# Substitutions in a minibinder against peptide deformylase

The target was peptide deformylase from Katanobacteria.

Target sequence: MKIVITPNEILNHPTREVTEFDENLRKTVREMEEILRNQRNPEGVGLSANQVGLNLRLAVVRLNPDEQDSTPHFLTIVNPRIVSQSADITEEYEGCLSIPNHYGPLPRAQAVTVQFQDLKGETLTIKATAFLARIFQHEIDHLDGKLITERSAGPFLTEAELEEKFREKKPS

Starting binder sequence: MDIYNYFLIFPIKEFKEEYKEVLSGFNLHMFKKGDFYAVQGLPKNAKKIIEELMKEFDLEFLSAKEFLKKIGQEDEQ

Predicted starting complex, target first:
């Protein structure tokens, strides 16, 4: 299992809903978590199944990324959908593991309510805010076959260009 | 020890709508599953509402690992 890079047709397809909540699903989730856990430069905070070549409406999201003394914990979201979102929008730079060295400004809702299933197929909802809300919107876009290049007019920057832009700490 | 870094578990049947509304005004994460809510990310300015809730409920405090297990997200060691 490897991260797929653009261009690849699977990244532009809406994913198929998960219907089997079995040991194969749990094995797939463990493999995705391992890929995400081992991701460096940048550190991975979310991964969708189509980003690893699987046509499944399934993603893993890092639950508490800023804990200093804890190992990362991952929330699995199966068949997720956004059921409401805030009117408040924030814009932040986002990268994508499937589009290396390509960072662009993306407007996202500050808060979202997401309905999804756990690994037993039971329904949950979450109202998420700030960075977690941004991660959910990013991953659900992937599962809908949408890349950050489809939501941002740019300009998109390389990592080096992004570092140069923020080195001077100029007010916006 | 620091309850503001944990998932706080509230039974839905006993959790008054006024408390849900007050908590939803904070910048926090709120899960709903089955017969409970779970809240994470409580800011320091929510201390008063937490103290009131502790008078009415024996609040269950879960680490991230315990919470994931509670919601059917098993971690294999």
């Amino acid at each position: 299992m490897k991260i797929v890079i653009t261009p690849n047709e699977i990244l532009n397809h809406p994913t198929r809903e998960v219907t089997e909540f079995d040991e194969n699903l749990r094995k797939t989730v463990r493999e995705m978590e391992e890929i995400l856990r081992n991701q460096r430069n940048p550190e991975g905070v979310g991964l969708s199944a189509n980003q690893v070549g699987l046509n499944l409406r399934l993603a893993v999201v890092r639950l508490n990324p800023d804990e200093q003394d804890s190992t990362p914990h991952f929330l699995t979201i199966v068949n997720p959908r956004i059921v409401s979102q805030s009117a408040d929008i924030t814009e932040e730079y986002e990268g994508c593991l499937s589009i290396p060295n390509h960072y662009g400004p993306l407007p996202r809702a500050q808060a979202v309510t997401v309905q999804f299933q756990d690994l037993k197929g039971e329904t949950l909802t979450i109202k998420a805010t700030a960075f977690l809300a941004r991660i959910f919107q990013h991953e659900i876009d992937h599962l809908d076959g949408k890349l950050i290049t489809e939501r941002s007019a740019g300009p998109f920057l390389t990592e080096a260009e992004l570092e140069e832009k923020f080195r001077e700490k100029k007010p916006s | 020890m620091d309850i503001y870094n944990y998932f706080l578990i509230f039974p839905i049947k006993e959790f008054k709508e006024e408390y849900k509304e007050v908590l939803s005004g904070f910048n926090l994460h709120m899960f709903k599953k089955g017969d409970f809510y779970a809240v994470q990310g409580l800011p320091k300015n929510a201390k008063k509402i937490i103290e009131e809730l502790m008078k009415e409920f024996d609040l269950e405090f879960l680490s991230a690992k315990e919470f994931l297990k509670k919601i059917g997200q098993e971690d294999e060691q």

All structures were computed rather than measured, and every statement about binding is a prediction drawn from a modelled interface.

## Trial 1

The variant carrying F7I, A64E, I71T and E76Q was predicted to bind far less strongly than the starting design, which remained the template. Binder F7 had rested against target L63, while A64 and I71, in the third helix, had met target H73 and L124 respectively. E76 had no lasting partner. The variant could not be placed reliably on the target. Loss of nonpolar contact was a plausible cause, but no single substitution could be blamed.

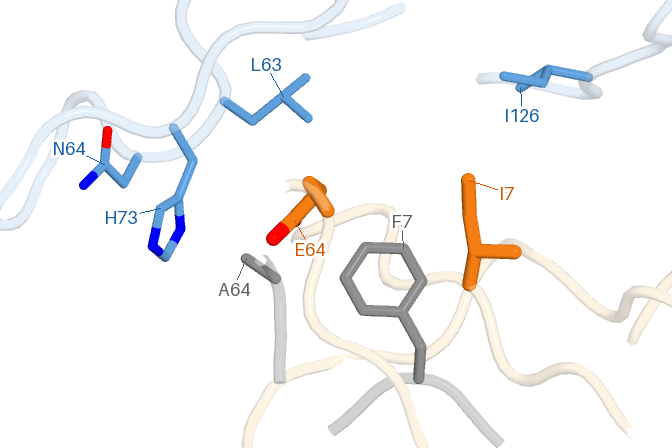
Binder A64E and F7I near target L63, N64, H73 and I126, with old side chains gray, new ones orange and target residues blue. Dashes in these pictures mark polar contacts in a single prediction; some don't hold up in repeat predictions, and the text doesn't count them.

## Trial 2

Following M30F and F31I, the target was predicted to be bound far worse than by the template. Both positions lay in the binder's second strand, where M30 had hydrogen-bonded to target K127, backbone to backbone, and F31 had lain against target L75 and I126. No dependable arrangement emerged for the variant, so added bulk at 30 could not be separated from the missing ring at 31. The pair was dropped.

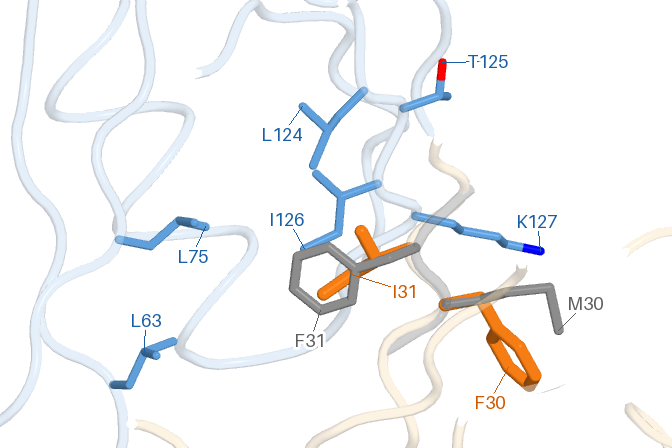
Binder F31I and M30F beside target L63, L75 and L124 through K127.

## Trial 3

What S24N and L28R did, basically, was reduce predicted binding, and neither was kept. Binder position 24, in the first helix, held no stable contact in either form. In the second strand, L28 had grazed target K127 and T129, whereas R28 grazed only K127. Placing arginine near lysine may have been unfavorable, although the contacts gave no clear explanation, since the variant also gained interactions, including a salt bridge from binder D75 to target R26.

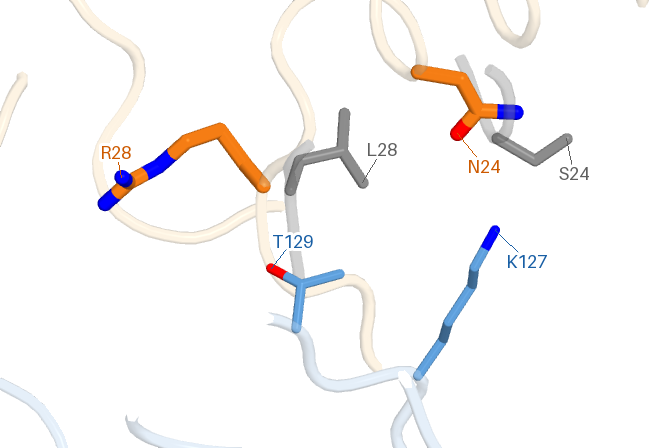
Binder L28R and S24N, shown with target K127 and T129.

## Trial 4

The M30F and L68I variant was expected to bind far less strongly, and the template stood. Binder L68 had reached from the third helix to target L63, H73, F74 and L75. Isoleucine branches closer to the backbone and may have fitted that patch poorly. However, the modelled complex was uncertain, and M30F, on the pairing strand, could equally have been responsible.

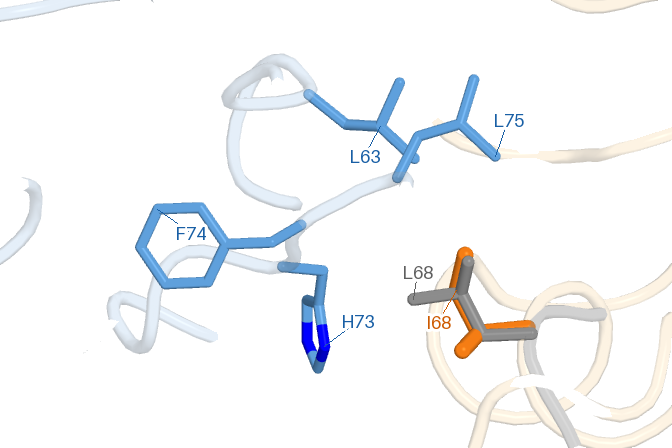
Binder L68I among target L63, H73, F74 and L75.

## Trial 5

Following K32R and L68Q, computed binding was far worse than the template's, and both were discarded. Binder K32 had paired with target T125 through its backbone, which arginine could in principle also do. Glutamine at 68 put a polar amide where leucine had met a largely hydrophobic surface. That made it the likelier cause, though no trustworthy placement was available to support the inference.

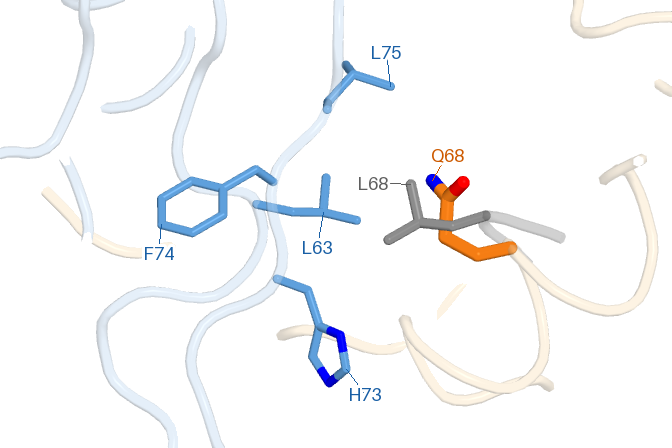
Binder L68Q, with the variant laid onto the earlier design's pose, near target L63, H73, F74 and L75.

## Trial 6

The effect of Y4E and L42F was to boost predicted binding. Neither binder loop position had engaged the target consistently, and F42 still did not. E4, together with binder D2, now lay near target E67, an approach of like charges that would ordinarily be unfavorable. The contacts therefore did not explain the gain. Both substitutions entered the template.

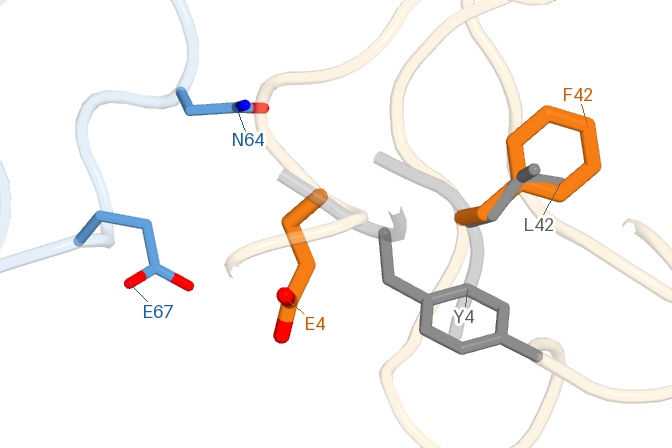
Binder Y4E and L42F, with the old binder laid onto the new pose, shown with target N64 and E67.

## Trial 7

The F31W and K33L variant was predicted to bind far less strongly than the new template and was set aside. Binder W31 kept the contacts with target L75 and I126 and extended to L63 and F116. L33 still touched target L124 but lost the salt bridges that lysine had made to target D118 and E122. The broader hydrophobic contact apparently failed to repay the lost charge pairing, although the bulky indole may have carried its own cost.

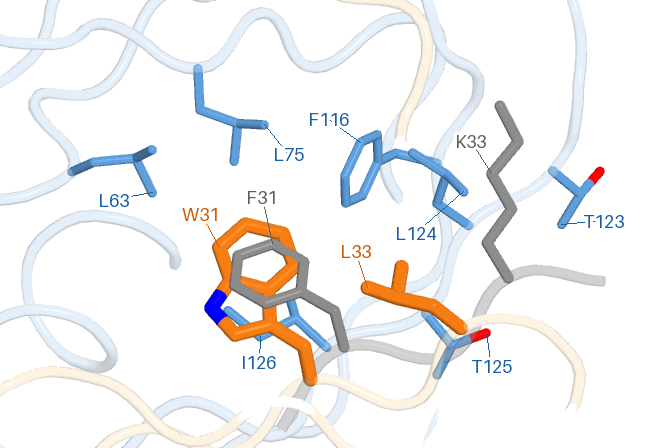
Binder F31W and K33L against target L63, L75, F116 and T123 through I126.

## Trial 8

Following Q73T and Q77R, the target was expected to be bound worse, so the template was unchanged. In the binder's terminal loop, Q73 had leaned on target T76 and hydrogen-bonded to its backbone, but the shorter threonine only brushed it. Position 77, previously unengaged, gained a salt bridge to target E33 while approaching the like charge of target R37. Either that repulsion or the loss of glutamine's reach could have outweighed the new bridge.

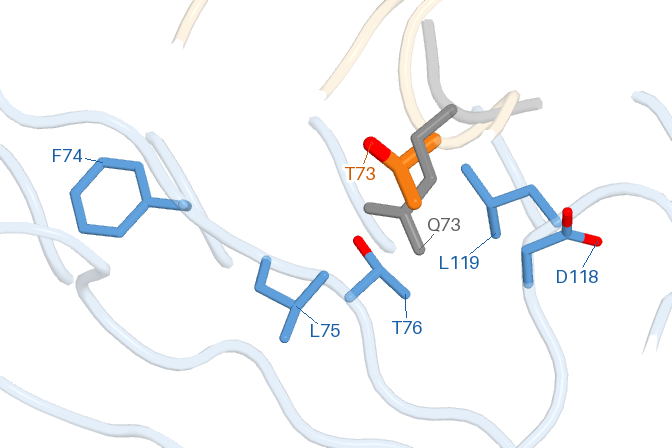
Binder Q73T near target F74, L75, T76, D118 and L119.

## Trial 9

What N5D and H29K did was sharply reduce modelled binding, and neither was retained. In the template, loop residue N5 had hydrogen-bonded to target N64 and S70. Binder H29 had bonded to the backbone of target T129 and nestled against T129 and L132. The variant found no convincing placement. Aspartate lacks asparagine's side-chain donor, and lysine brought a charge toward a leucine, so either could have been harmful.

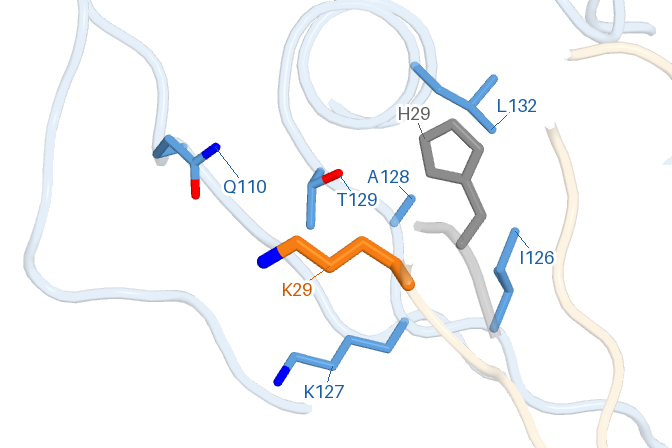
Binder H29K, with the variant laid onto the earlier design's pose, near target Q110, I126 through T129, and L132.

## Trial 10

The variant with H29L, M30A, F31I and A64I was predicted to bind less strongly and was not adopted. Binder L29 gave up the hydrogen bond to target T129 and settled against I126, A128 and L132. I31 kept target I126 but lost L75. A30 preserved the backbone bond to target K127, and I64 still met target H73. The lost contacts may have mattered, but the individual effects could not be separated.

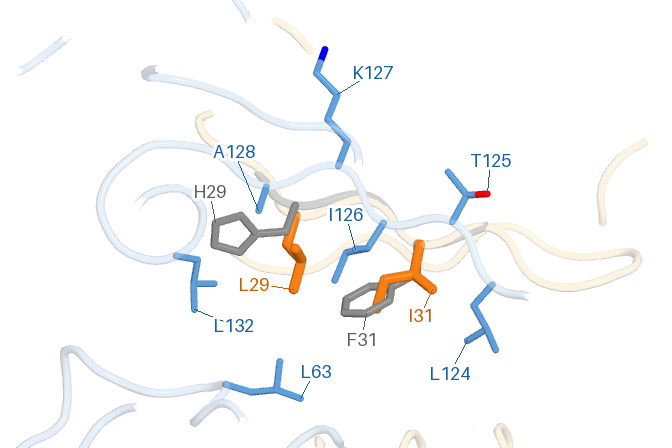
Binder H29L and F31I alongside target L63, L124 through A128, and L132.

## Trial 11

Following F7I and F31Y, predicted binding was far worse than that of the template, which stayed in place. Binder position 7 lost the ring that had met target L63, while position 31 gained a hydroxyl where it had faced target L75 and I126. Burying a hydroxyl without a partner is generally costly, but the variant's position was unresolved, and F7I was also a possible cause.

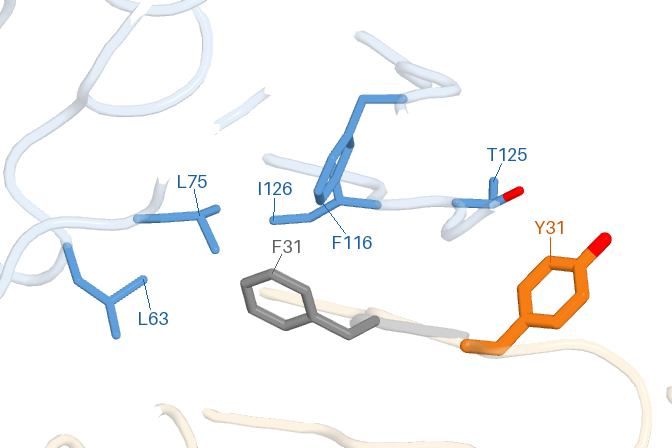
Binder F31Y with target L63, L75, F116, T125 and I126.

## Trial 12

Together, L28K and A64I raised predicted binding, and both joined the template. Where binder L28 had only skimmed the target, K28 made a backbone hydrogen bond to target T129. I64 added target N64 to alanine's contact with H73, and binder N5 gained a hydrogen bond to target E67. Fuller packing may have helped, though A64I had also been in the losing combination of trial 10. Lysine's acceptance at 28 argued against charge alone as the explanation for trial 3.

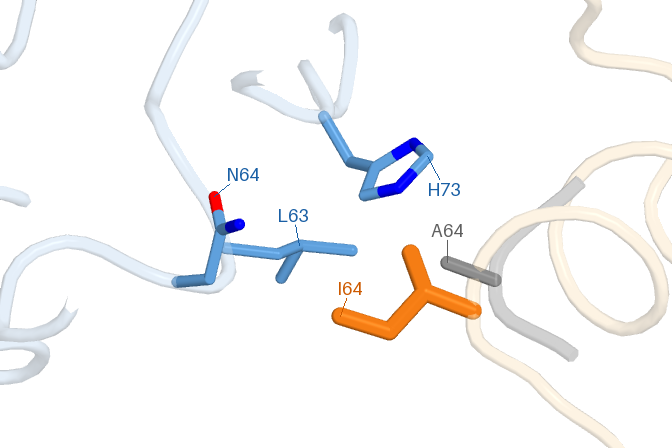
Binder A64I beside target L63, N64 and H73.

## Trial 13

The G25N, H29I, F31I and F67L variant was computed to bind more strongly and became the template. Binder I29 lost histidine's hydrogen bond to target T129 but lay against I126 and L132, while I31 retained target I126 without L75. Helical positions 25 and 67 had no persistent contact before or after, and binder Q40 gained a hydrogen bond to target N64.

Isoleucine favors strand geometry and may have suited this hydrophobic stretch. Since similar contacts had been lost in trial 10, those losses alone were unlikely to explain that setback. Leucine at 29 and alanine at 30 were among the other candidates.

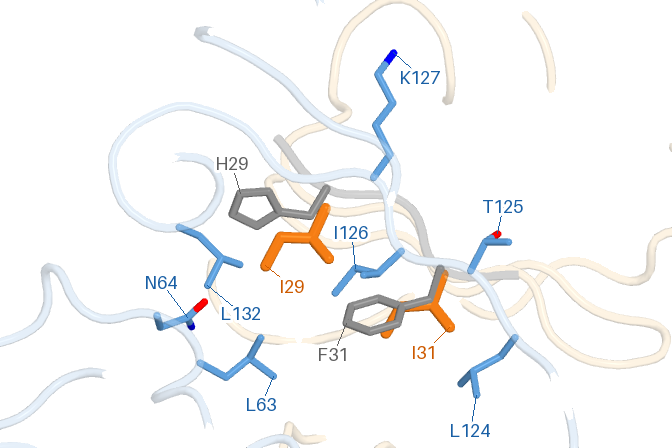
Binder H29I and F31I facing target L63, N64, L124 through K127, and L132.

## Trial 14

Following F7Y, K65F, I71G and D75E, the target was predicted to be bound far worse, and the set was rejected. Binder F7 and K65 had made only glancing contact with target L63 and H73 respectively, and D75 had no regular partner. I71 had sat against target L124. Glycine removed that side chain and tends to destabilize helices, making it a reasonable suspect, although the variant gave no reliable complex to inspect.

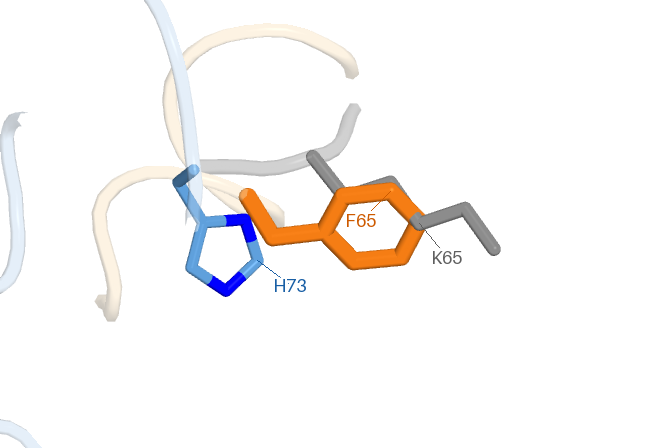
Binder K65F next to target H73.

## Trial 15

What K28R, K65E, L68I and G72A did was greatly reduce expected binding, and none was carried forward. All had replaced residues only lightly engaged in the template: K28 near target K127 through T129, K65 near target H73, L68 near target L63 and H73 through L75, and G72 near target D118 and L119. Such faint contacts did not account for the loss, and the variant's placement was uncertain. A changed shape of the third helix or its following loop was one possibility.

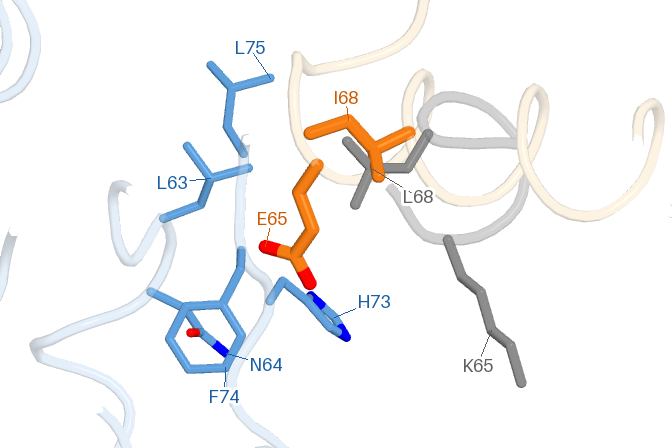
Binder L68I and K65E near target L63, N64, H73, F74 and L75.

## Trial 16

The K32L and K33F variant was predicted to bind far less strongly and did not replace the template. Binder L32 kept its backbone bond to target T125 and added packing there. F33, however, lost the salt bridges to target D118 and E122 and scarcely reached L124. Hydrogen bonds from binder N5 to target E67 and from binder Q40 to target N64 also disappeared. As in trial 7, the result suggested a need for positive charge at 33, although that position was never changed alone.

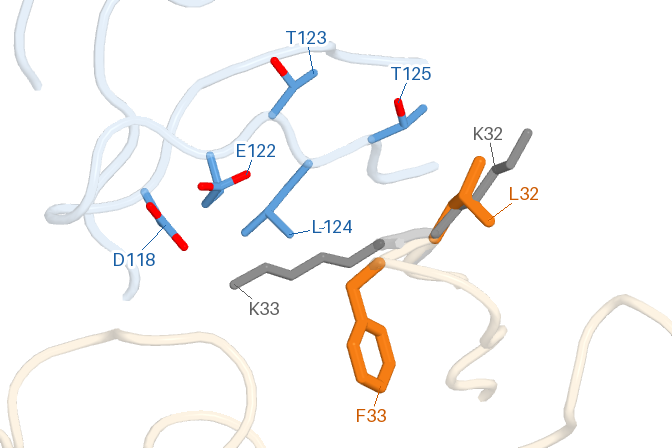
Binder K33F and K32L beside target D118 and E122 through T125.

## The resulting design and the target's preferences

The best design came from trial 13 and was predicted to bind far better than the start. It carried Y4E, G25N, L28K, H29I, F31I, L42F, A64I and F67L.

Final binder sequence: MDIENYFLIFPIKEFKEEYKEVLSNFNKIMIKKGDFYAVQGFPKNAKKIIEELMKEFDLEFLSIKELLKKIGQEDEQ

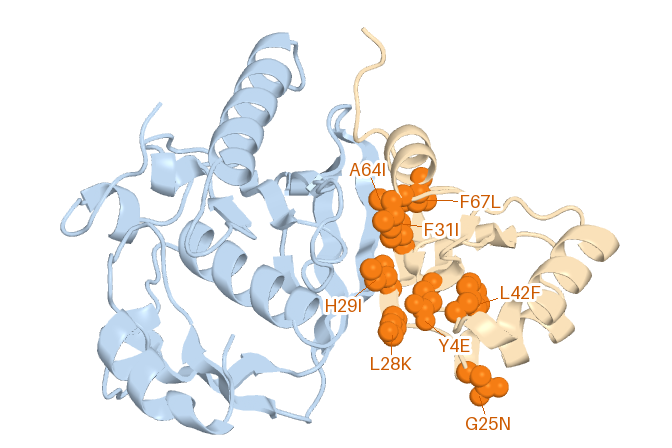
The whole final complex, with the target pale blue, the binder pale orange and side chains that differ from the start as orange spheres.

The predictions favored a binder strand paired with the target's, the backbones of M30 and K32 bonding to target K127 and T125. Side chains along it matched their surroundings: isoleucines at 29 and 31 covered the hydrophobic patch of target I126 and L132, and lysine at 33 met the acidic target residues D118 and E122.

Around that strand, the models favored nonpolar helix residues, with I64 on target H73 and I71 on target L124. Amide side chains supplied hydrogen bonds, from N5 to target N64 and E67, from Q40 to target N64, and from Q73 to the backbone of target T76.

The predictions disfavored combinations that made binder position 33 hydrophobic, enlarged the ring at 31, put lysine at 29, shortened 71 or 73, or replaced F7, M30 or L68. Every trial changed several residues, so these preferences remained inferences, and they could depend on context: F31I appeared in two losing variants as well as in the best design.